A tryptophan on a β-strand marked the binding site on the target, a PadR family transcriptional regulator. Nearby lay a proline-containing loop and a helical surface where glycines sat among leucines and tyrosines.

Target sequence: MDETEWSSGWLRAVLPLVSLSILARGEAHGYVILRTLGSLGFGSVKGGTLYPFLARQQELGLVDHRWEIDSPGPARKVFWLTDRGRREFERLASEWRRLNTTVASALSHPTSEMEKK

The starting design was a minibinder of 72 residues: SEREKARRELLNLIDYLTPDSLEQMFPIASERIGVSVKTPEELIEAVMELDSLDEIDMIHFMAEELYYEAQQ

Predicted starting complex, target first:
């Protein structure tokens, strides 16, 4: 399966939505979030970029964390969506779907489809 | 304190790093902390002197990345 690195403008625009989508599927350690982002084409996103984003989501009340110890192993943060974070994610995801449809329509103007209106 | 717990957890994570991962931390720590770090002992000393919880947490997050990459 081909994996394509996205331009930085797209990465910055969608990183909040995509990061929250990962947490919407369940709580995750920071490394899991980074690895998942990489598989989606956001491999240039490293910990130094992701952590400030997660910290901002925590300030907004959208994400929370706890310390977890993998025995044996180092302690690490596990992140999850708060109730407010899940509602915001669902709102943003809905808006993205509308935006995606609008952009697809703007990029494609088959005359027969436009005239049916 | 929350800062001192975070410092302890970062020092513990550093102990789990492979030698290669530890060497990768040196430029990261140098840039983030603003002191020259070229040895493991200097890394430990730099972490002991950090005052900011946010900076300790940032470095921990970056070190986690190196730790788990080495597990692959």
């Amino acid at each position: 399966m081909d994996e394509t690195e996205w331009s930085s403008g797209w990465l910055r625009a969608v990183l909040p939505l995509v990061s929250l989508s990962i947490l919407a599927r369940g709580e995750a350690h920071g490394y899991v979030i980074l690895r998942t982002l990489g598989s989606l084409g956001f491999g240039s996103v490293k910990g130094g970029t992701l952590y400030p984003f997660l910290a901002r989501q925590q300030e907004l009340g959208l994400v929370d964390h706890r310390w977890e110890i993998d025995s044996p192993g180092p302690a690490r943060k596990v992140f999850w969506l708060t109730d407010r974070g899940r509602r915001e994610f669902e709102r943003l995801a809905s808006e993205w779907r509308r935006l995606n449809t609008t952009v697809a329509s703007a990029l494609s103007h088959p005359t027969s489809e436009m005239e049916k209106k | 304190s929350e800062r001192e717990k975070a410092r302890r957890e970062l020092l513990n994570l550093i102990d789990y790093l492979t030698p290669d991962s530890l060497e990768q931390m040196f430029p990261i720590a140098s840039e983030r902390i603003g002191v020259s770090v070229k040895t493991p002992e200097e890394l430990i000393e730099a972490v002991m002197e950090l005052d900011s919880l946010d900076e300790i947490d940032m470095i921990h997050f970056m070190a986690e990345e190196l730790y788990y990459e080495a597990q692959q």

Every structure described here was modelled, and every effect on binding came from a calculation on the interface rather than from an experiment.

In the starting model, binder helix 1 lay against that tryptophan, Trp67, and the target loop from Gly73 to Ala75. Binder helix 4 reached the same features and also covered the target's helical surface around Tyr31, Gly47 and Tyr51. Each variant was made from the best binder so far, called the template, and compared with it.

The first variant was p.His60Asn/p.Tyr67Ile, both mutations in helix 4. Binder His60 had rested on target Trp67 and hydrogen-bonded to the Ala75 backbone, while binder Tyr67 had covered target Pro74. Predicted affinity was much lower. The variant could not be placed reliably on the target. Losing rings suited to lying against tryptophan and proline was a plausible cause, though the two mutations could not be judged separately.

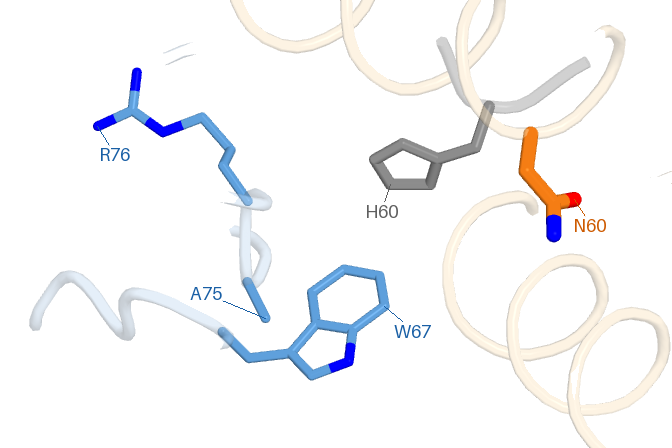
Binder p.His60Asn near target Trp67, Ala75 and Arg76, with the old side chain gray, the new one orange and target residues blue. The close-ups each come from a single predicted structure, whose polar contacts are dashed; the text follows the consensus of the predictions, so the two can differ.

In p.Met58Phe/p.Glu69Arg, the binder's methionine had been in contact with target Tyr51 and Pro52, whereas its glutamate had only grazed target Tyr31. The pair lowered predicted affinity and left the binding geometry uncertain. A rigid ring may have fitted less easily than methionine in this template, or the charge reversal may have been unfavorable.

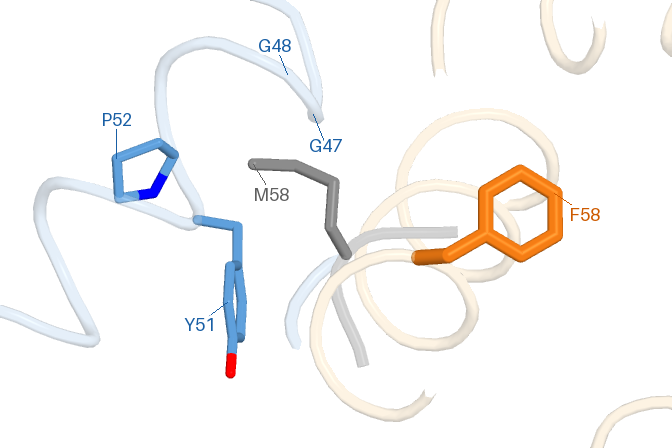
Binder p.Met58Phe, overlaid on the template's pose, with target Gly47, Gly48, Tyr51 and Pro52.

Variant p.Asp57Val/p.Gln72Met made two polar positions hydrophobic. Binder Asp57 had touched target Tyr51 and formed a salt bridge with Lys77, and the binder's terminal Gln72 had hydrogen-bonded to target Tyr31. The result was a far lower predicted affinity, with no dependable model of the complex. Neither new side chain could reproduce those polar interactions, which probably contributed.

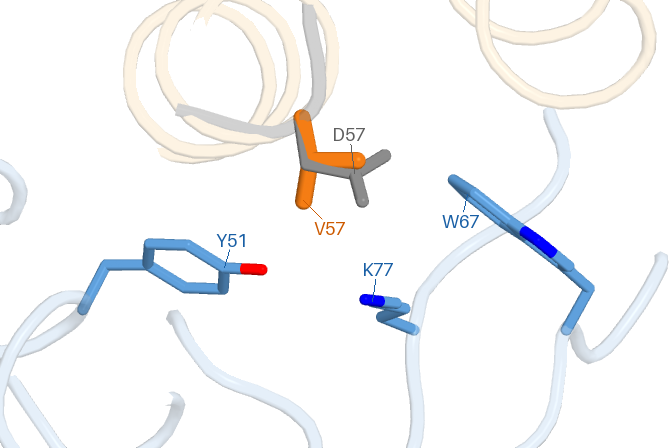
Binder p.Asp57Val beside target Tyr51, Trp67 and Lys77.

The single mutation p.Tyr68Phe removed the hydroxyl from a helix 4 residue that had lain against target Tyr31 and Arg76 and hydrogen-bonded to the arginine. Predicted affinity was about the same, and the template was retained. Phenylalanine kept the packing without the hydrogen bond, suggesting that the bond added little.

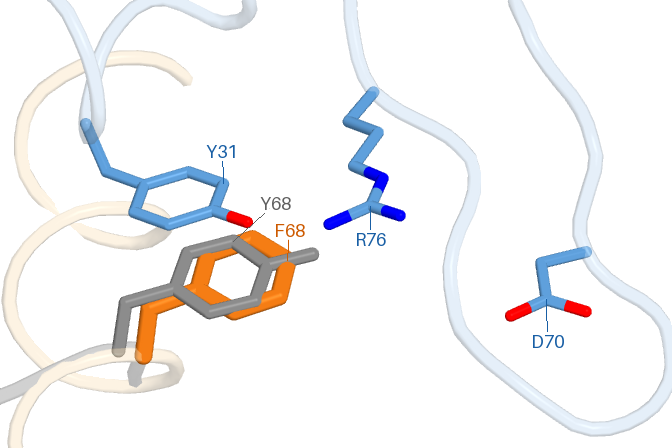
Binder p.Tyr68Phe with target Tyr31, Asp70 and Arg76.

Next came p.Asp57Arg/p.Phe61Leu. Binder Asp57 had paired with target Lys77, and binder Phe61 had nestled among target Gly30, Gly47, Leu50, Tyr51, Leu54 and Phe79. This variant had much lower predicted affinity, and its position on the target was unresolved. Arginine would bring a positive charge toward the lysine, and leucine would fill less of the hydrophobic hollow, so either could have been responsible.

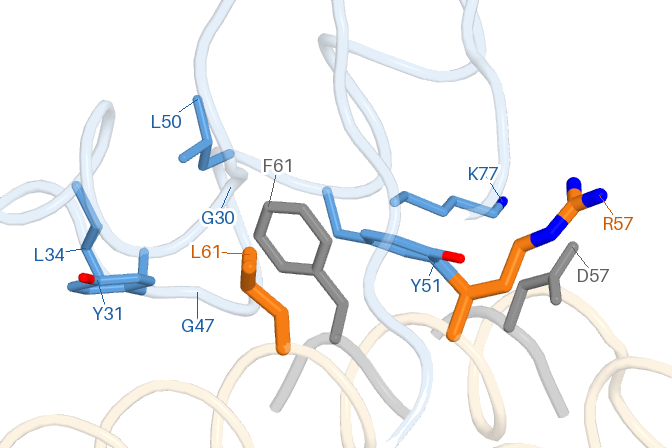
Binder p.Asp57Arg/p.Phe61Leu among target Gly30, Tyr31, Leu34, Gly47, Leu50, Tyr51 and Lys77.

Both contact helices changed in p.Tyr16Asp/p.Glu64Lys. Binder Tyr16 had lain over target Gly73 and Pro74, and binder Glu64 against target Arg76. Predicted affinity came out far lower. No trustworthy arrangement emerged, but aspartate was presumably a poor substitute for a ring against proline, and lysine may have been repelled by the arginine.

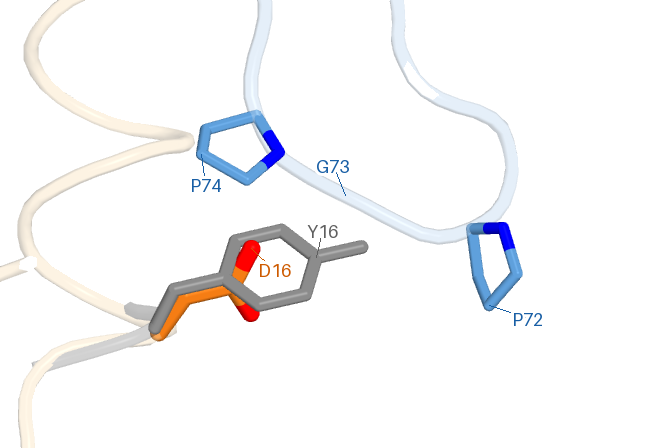
Binder p.Tyr16Asp, overlaid on the template's pose, beside target Pro72, Gly73 and Pro74.

Variant p.Thr18Tyr/p.Met62Asp altered a binder loop threonine with no lasting target contact and a helix 4 methionine that had rested on target Gly48. Its predicted affinity was lower, and its contacts could not be assigned. One possible cost was stripping water from a carboxylate beside a glycine, which offers no countercharge, although the loop mutation could also have mattered.

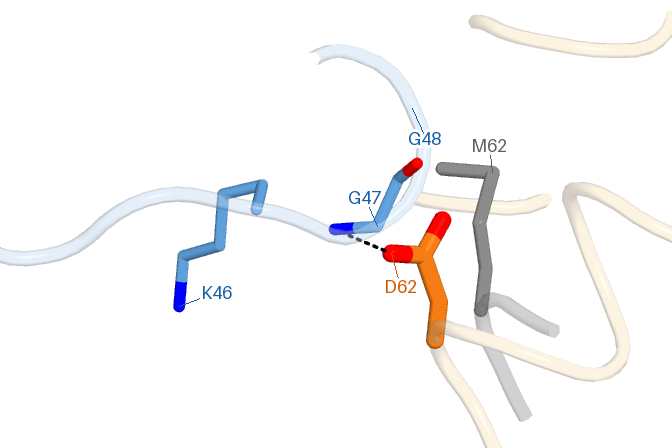
Binder p.Met62Asp near target Lys46, Gly47 and Gly48.

With p.Lys5Leu/p.Phe61Tyr, the mutations fell on the helix 1 lysine that had leaned on target Trp67 and the phenylalanine seated by target Leu50 and Tyr51. Lower predicted affinity followed, again without a reliable placement. The added hydroxyl may have lacked room or a partner in the largely nonpolar hollow, but its effect was not separated from that of the leucine.

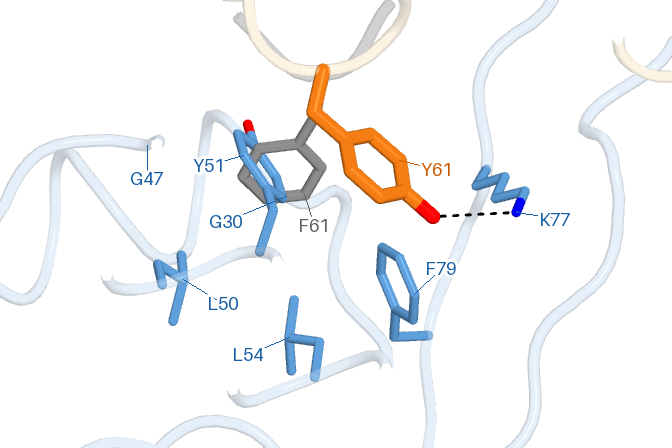
Binder p.Phe61Tyr among target Gly30, Gly47, Leu50, Tyr51, Leu54, Lys77 and Phe79.

On its own, p.Asp57Trp replaced the binder aspartate that had met target Tyr51 and Lys77. Predicted affinity was lower than the template's. Although the modelled complex was uncertain, this variant showed that position 57 itself mattered, probably through the lost salt bridge, the bulk of the indole, or both.

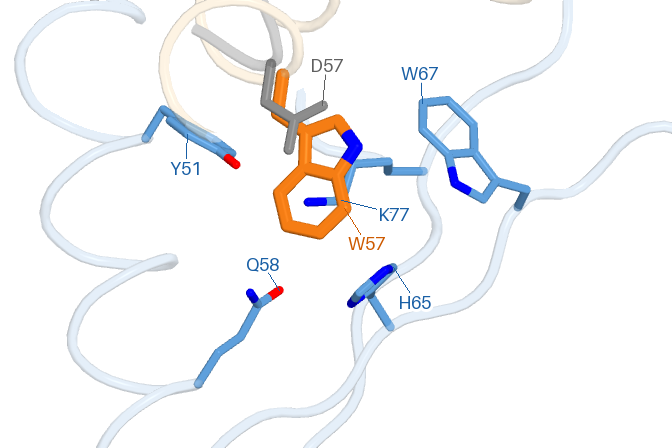
Binder p.Asp57Trp with target Tyr51, Gln58, His65, Trp67 and Lys77.

Variant p.Lys5Gln/p.His60Trp changed two binder residues that had touched target Trp67, the histidine also bonding to the target's Ala75 backbone. Predicted affinity was higher, and this variant became the template. Binder Gln5 stayed on target Trp67, while binder Trp60 lay against Trp67 and Ala75 without the hydrogen bond. Elsewhere, binder Tyr68 gained target His29, but binder Phe61, Met62 and Glu64 lost contact with target Phe79, Gly48 and Arg76, respectively. The broader ring or the removal of a charge beside the target tryptophan may have helped, but neither was tested alone.

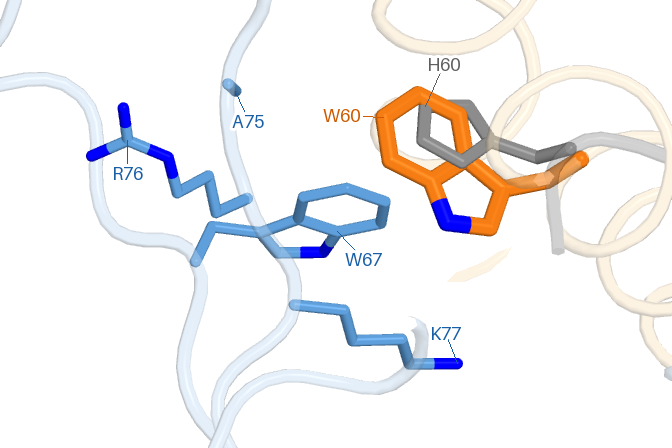
Binder p.His60Trp beside target Trp67, Ala75, Arg76 and Lys77.

In helix 1, p.Glu9Ala trimmed a side chain that had pressed against target Trp67 and Ala75. This gave a higher predicted affinity, and the mutation was carried forward. Binder Ala9 touched target Trp67 and Ile69, and its neighbors joined in: binder Glu2 hydrogen-bonded to Trp67, binder Ala6 rested on it, and binder Arg8 reached Ile69. Binder Leu13 left target Pro74, and binder Asp57 and Met58 stopped packing against target Tyr51. A small, uncharged residue that favors helices apparently let helix 1 settle closer to the target strand.

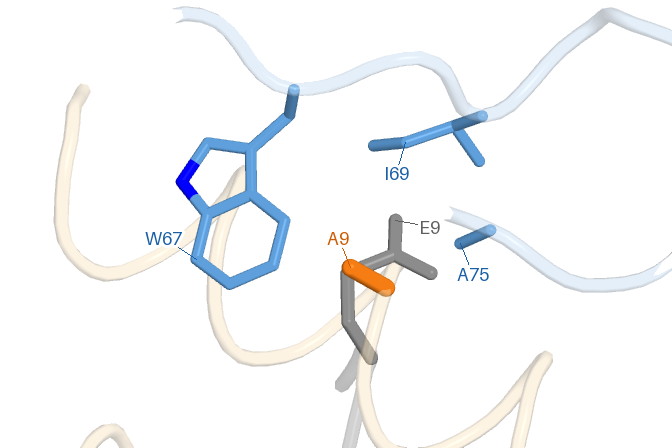
Binder p.Glu9Ala with target Trp67, Ile69 and Ala75.

Variant p.Gln5Asn/p.Ala9Ile shortened one helix 1 side chain and enlarged another. Both had contacted target Trp67, and the alanine had also met Ile69. Predicted affinity was much lower. Binder Asn5 had no stable partner, and binder Ile9 touched target Trp67 and Ala75. Binder Leu13 and Asp57 regained contacts, but binder Glu2 lost its hydrogen bonds to target His65 and Trp67, and binder Ala6 came off the tryptophan. The branched isoleucine may have propped the helix away, while asparagine may have been too short to reach.

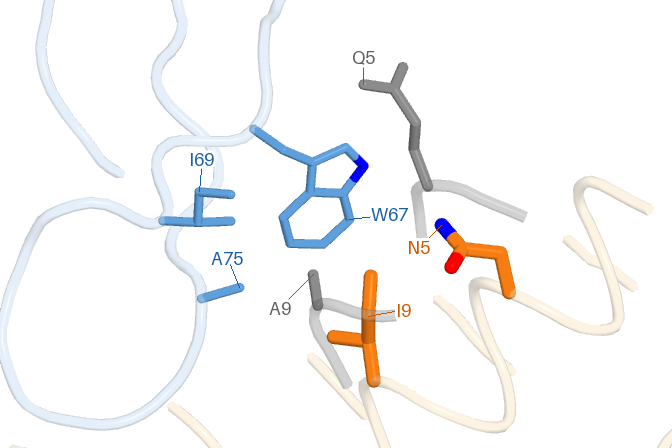
Binder p.Gln5Asn/p.Ala9Ile near target Trp67, Ile69 and Ala75.

Mutation p.Tyr68Gly removed the whole side chain that had lain against target His29 and Tyr31. Predicted affinity hardly moved, and the template kept its tyrosine. Glycine only brushed Tyr31, but binder Glu64 gained hydrogen bonds to the backbone of target Gly30 and Tyr31. Either the ring contributed little or these bonds made up for it.

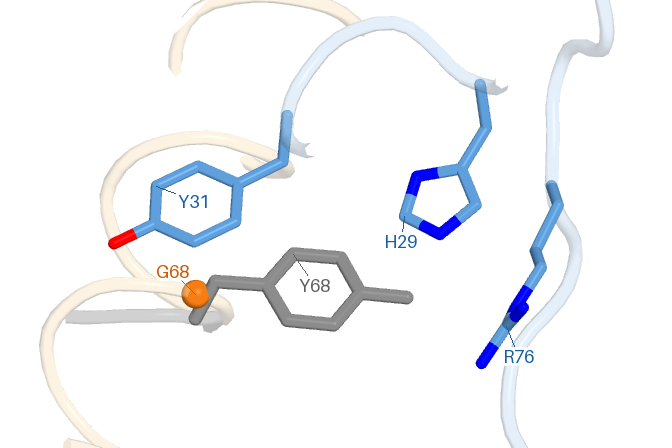
Binder p.Tyr68Gly beside target His29, Tyr31 and Arg76.

In p.Glu64Asp, a helix 4 side chain kept its charge and lost one methylene. The glutamate had touched target Tyr31 and hydrogen-bonded to Tyr51. The variant's predicted affinity was far lower. Aspartate made only glancing contact with target Tyr31 and Ala75, and binder Trp60 lost its packing on that alanine. Reach therefore seemed important here, since negative charge alone did not suffice.

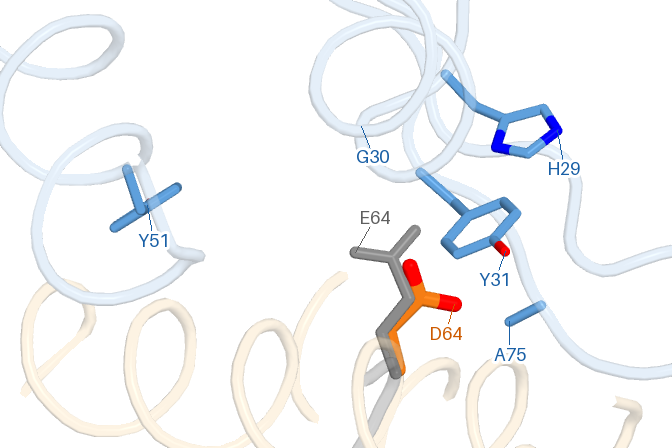
Binder p.Glu64Asp with target His29, Gly30, Tyr31, Tyr51 and Ala75.

Variant p.Trp60Val/p.Glu64Trp moved the binder's tryptophan one turn along helix 4. Binder Trp60 had contacted target Trp67, Ala75, Arg76 and Lys77, and binder Glu64 had engaged target Tyr31 and Tyr51. Predicted affinity ended up lower. Valine retained only target Trp67, whereas binder Trp64 met target His29, Tyr31 and Arg76 and bonded to the Ala75 backbone. These contacts, and others gained at target Pro74 and Leu34, apparently did not repay the loss of the ring at 60, the carboxylate at 64, or both.

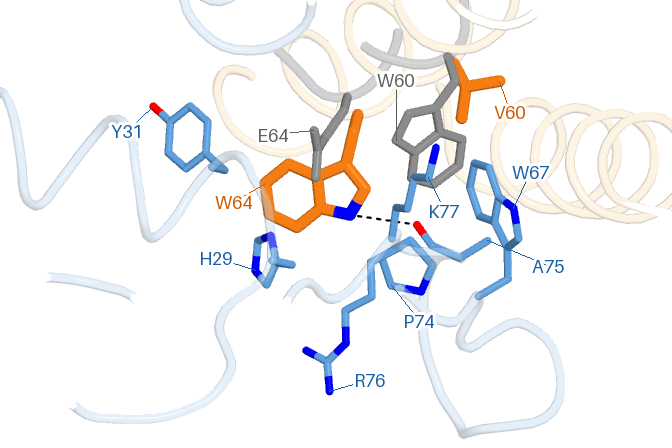
Binder p.Trp60Val/p.Glu64Trp among target His29, Tyr31, Trp67 and Pro74 through Lys77.

Adjacent helix 1 residues changed in p.Arg8Leu/p.Ala9Ile. The arginine had touched target Ile69 and formed a salt bridge with Asp70, and the alanine had sat against target Trp67 and Ile69. A much lower predicted affinity resulted. Binder Leu8 found no consistent partner, and binder Ile9 kept only target Trp67. Binder Leu13 regained target Pro74, but binder Glu2 and Gln5 lost their hold on the strand. Both variants containing Ile9 had thus loosened the start of the helix, which suggested crowding, although the missing salt bridge could also have counted here.

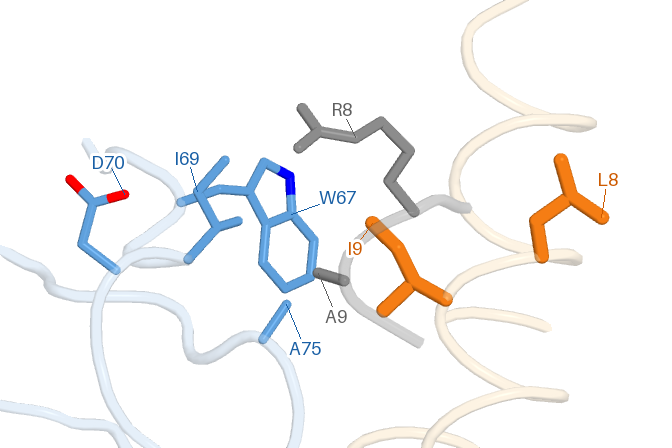
Binder p.Arg8Leu/p.Ala9Ile near target Trp67, Ile69, Asp70 and Ala75.

Variant p.Met58Tyr/p.Trp60His replaced a methionine that no longer had a steady target contact and a tryptophan that had spanned target Trp67 and Ala75 through Lys77. Predicted affinity was higher, making this the new template. Binder Tyr58 lay against target Tyr51, which also gained hydrogen bonds with binder Asp57 and the backbone of binder Asp54, while losing its bond to binder Glu64. The restored His60 touched target Trp67 and Arg76 and bonded again to the Ala75 backbone. Fuller engagement of target Tyr51 and the recovered backbone bond were both plausible reasons.

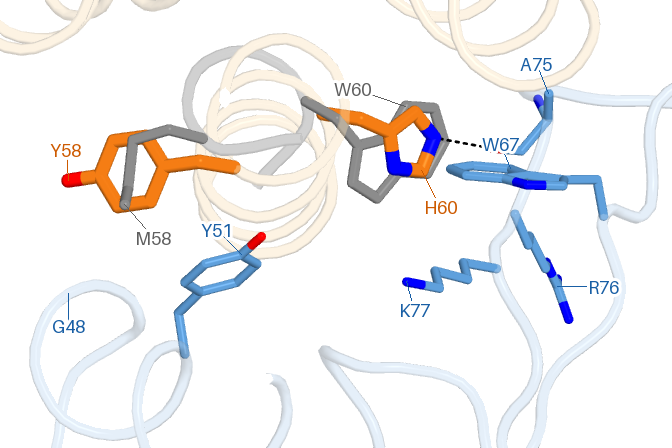
Binder p.Met58Tyr/p.Trp60His with target Gly48, Tyr51, Trp67, Ala75, Arg76 and Lys77.

In p.Asn12Leu/p.Glu69Val, the helix 1 asparagine had touched target Ala75 and bonded to its backbone, while the helix 4 glutamate had skimmed target Tyr31 and Lys46. Predicted affinity was essentially unchanged, so neither mutation was kept. Leucine still rested on Ala75, valine remained peripheral, and binder Gln5 gained target Ile69. Nonpolar contact may have offset the lost hydrogen bond.

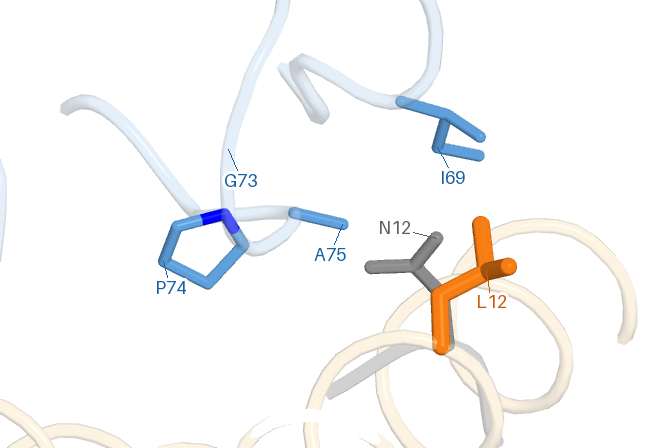
Binder p.Asn12Leu beside target Ile69, Gly73, Pro74 and Ala75.

Variant p.Asp57Glu/p.Tyr58Ser changed two binder residues that had lain against target Tyr51, the aspartate also bonding to it and pairing with target Lys77. Predicted affinity proved far lower. Glutamate preserved those interactions and reached target Trp67, but serine scarcely met Tyr51. Also lost were the bonds from binder Asp54 to target Tyr51 and from binder Glu2 to target Trp67, along with the packing of binder His60 on target Arg76. The missing ring was a likely cause, though the longer acid might also have shifted the binder.

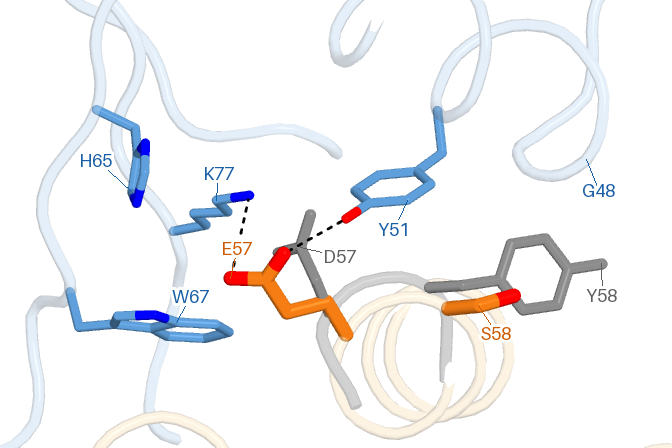
Binder p.Asp57Glu/p.Tyr58Ser with target Gly48, Tyr51, His65, Trp67 and Lys77.

The best design overall was p.Lys5Gln/p.Glu9Ala/p.Met58Tyr, with position 60 back at its original histidine. Its predicted affinity was much higher than that of the starting design, and its interface was modelled with confidence.

Final sequence: SEREQARRALLNLIDYLTPDSLEQMFPIASERIGVSVKTPEELIEAVMELDSLDEIDYIHFMAEELYYEAQQ

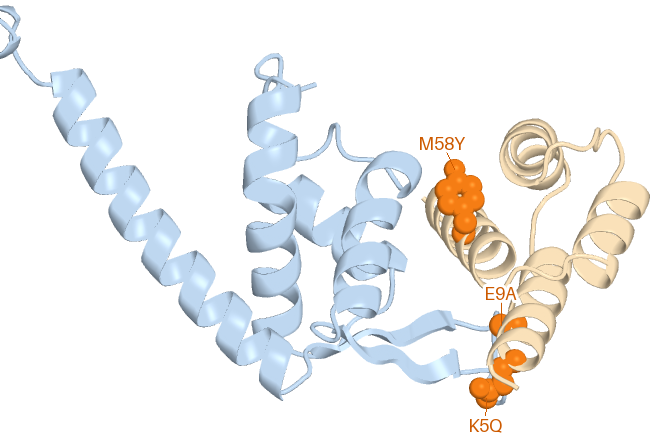
The whole final complex, with the target pale blue, the binder pale orange and side chains that differ from the start as orange spheres.

Taken together, the predictions favored a binder whose helix 1 lay close against target Trp67 and Ile69. Alanine at binder position 9 was the only gain traced to a single mutation. Around it, binder Glu2, Gln5 and Ala6 engaged the tryptophan, binder Arg8 paired with target Asp70, and binder Tyr16 covered target Pro74.

On helix 4, single mutations supported aspartate at 57, beside target Lys77, and the full length of glutamate at 64, which in the final model reached target His29 and the backbone of Gly30 and Tyr31. Paired mutations gave less direct support for tyrosine at 58 against target Tyr51, phenylalanine at 61 in the hydrophobic hollow, methionine at 62 over target Gly48 and tyrosine at 67 on target Pro74. Position 60 appeared to suit a ring, either histidine or tryptophan, while binder positions 12, 68 and 69 tolerated at least some change.

The predictions disfavored tryptophan at binder position 57 and a shorter acid at 64. With the caution due to paired mutations, they also argued against isoleucine at 9, serine at 58, leucine or tyrosine at 61, a charge at 16 or 62, and loss of the ring at 60.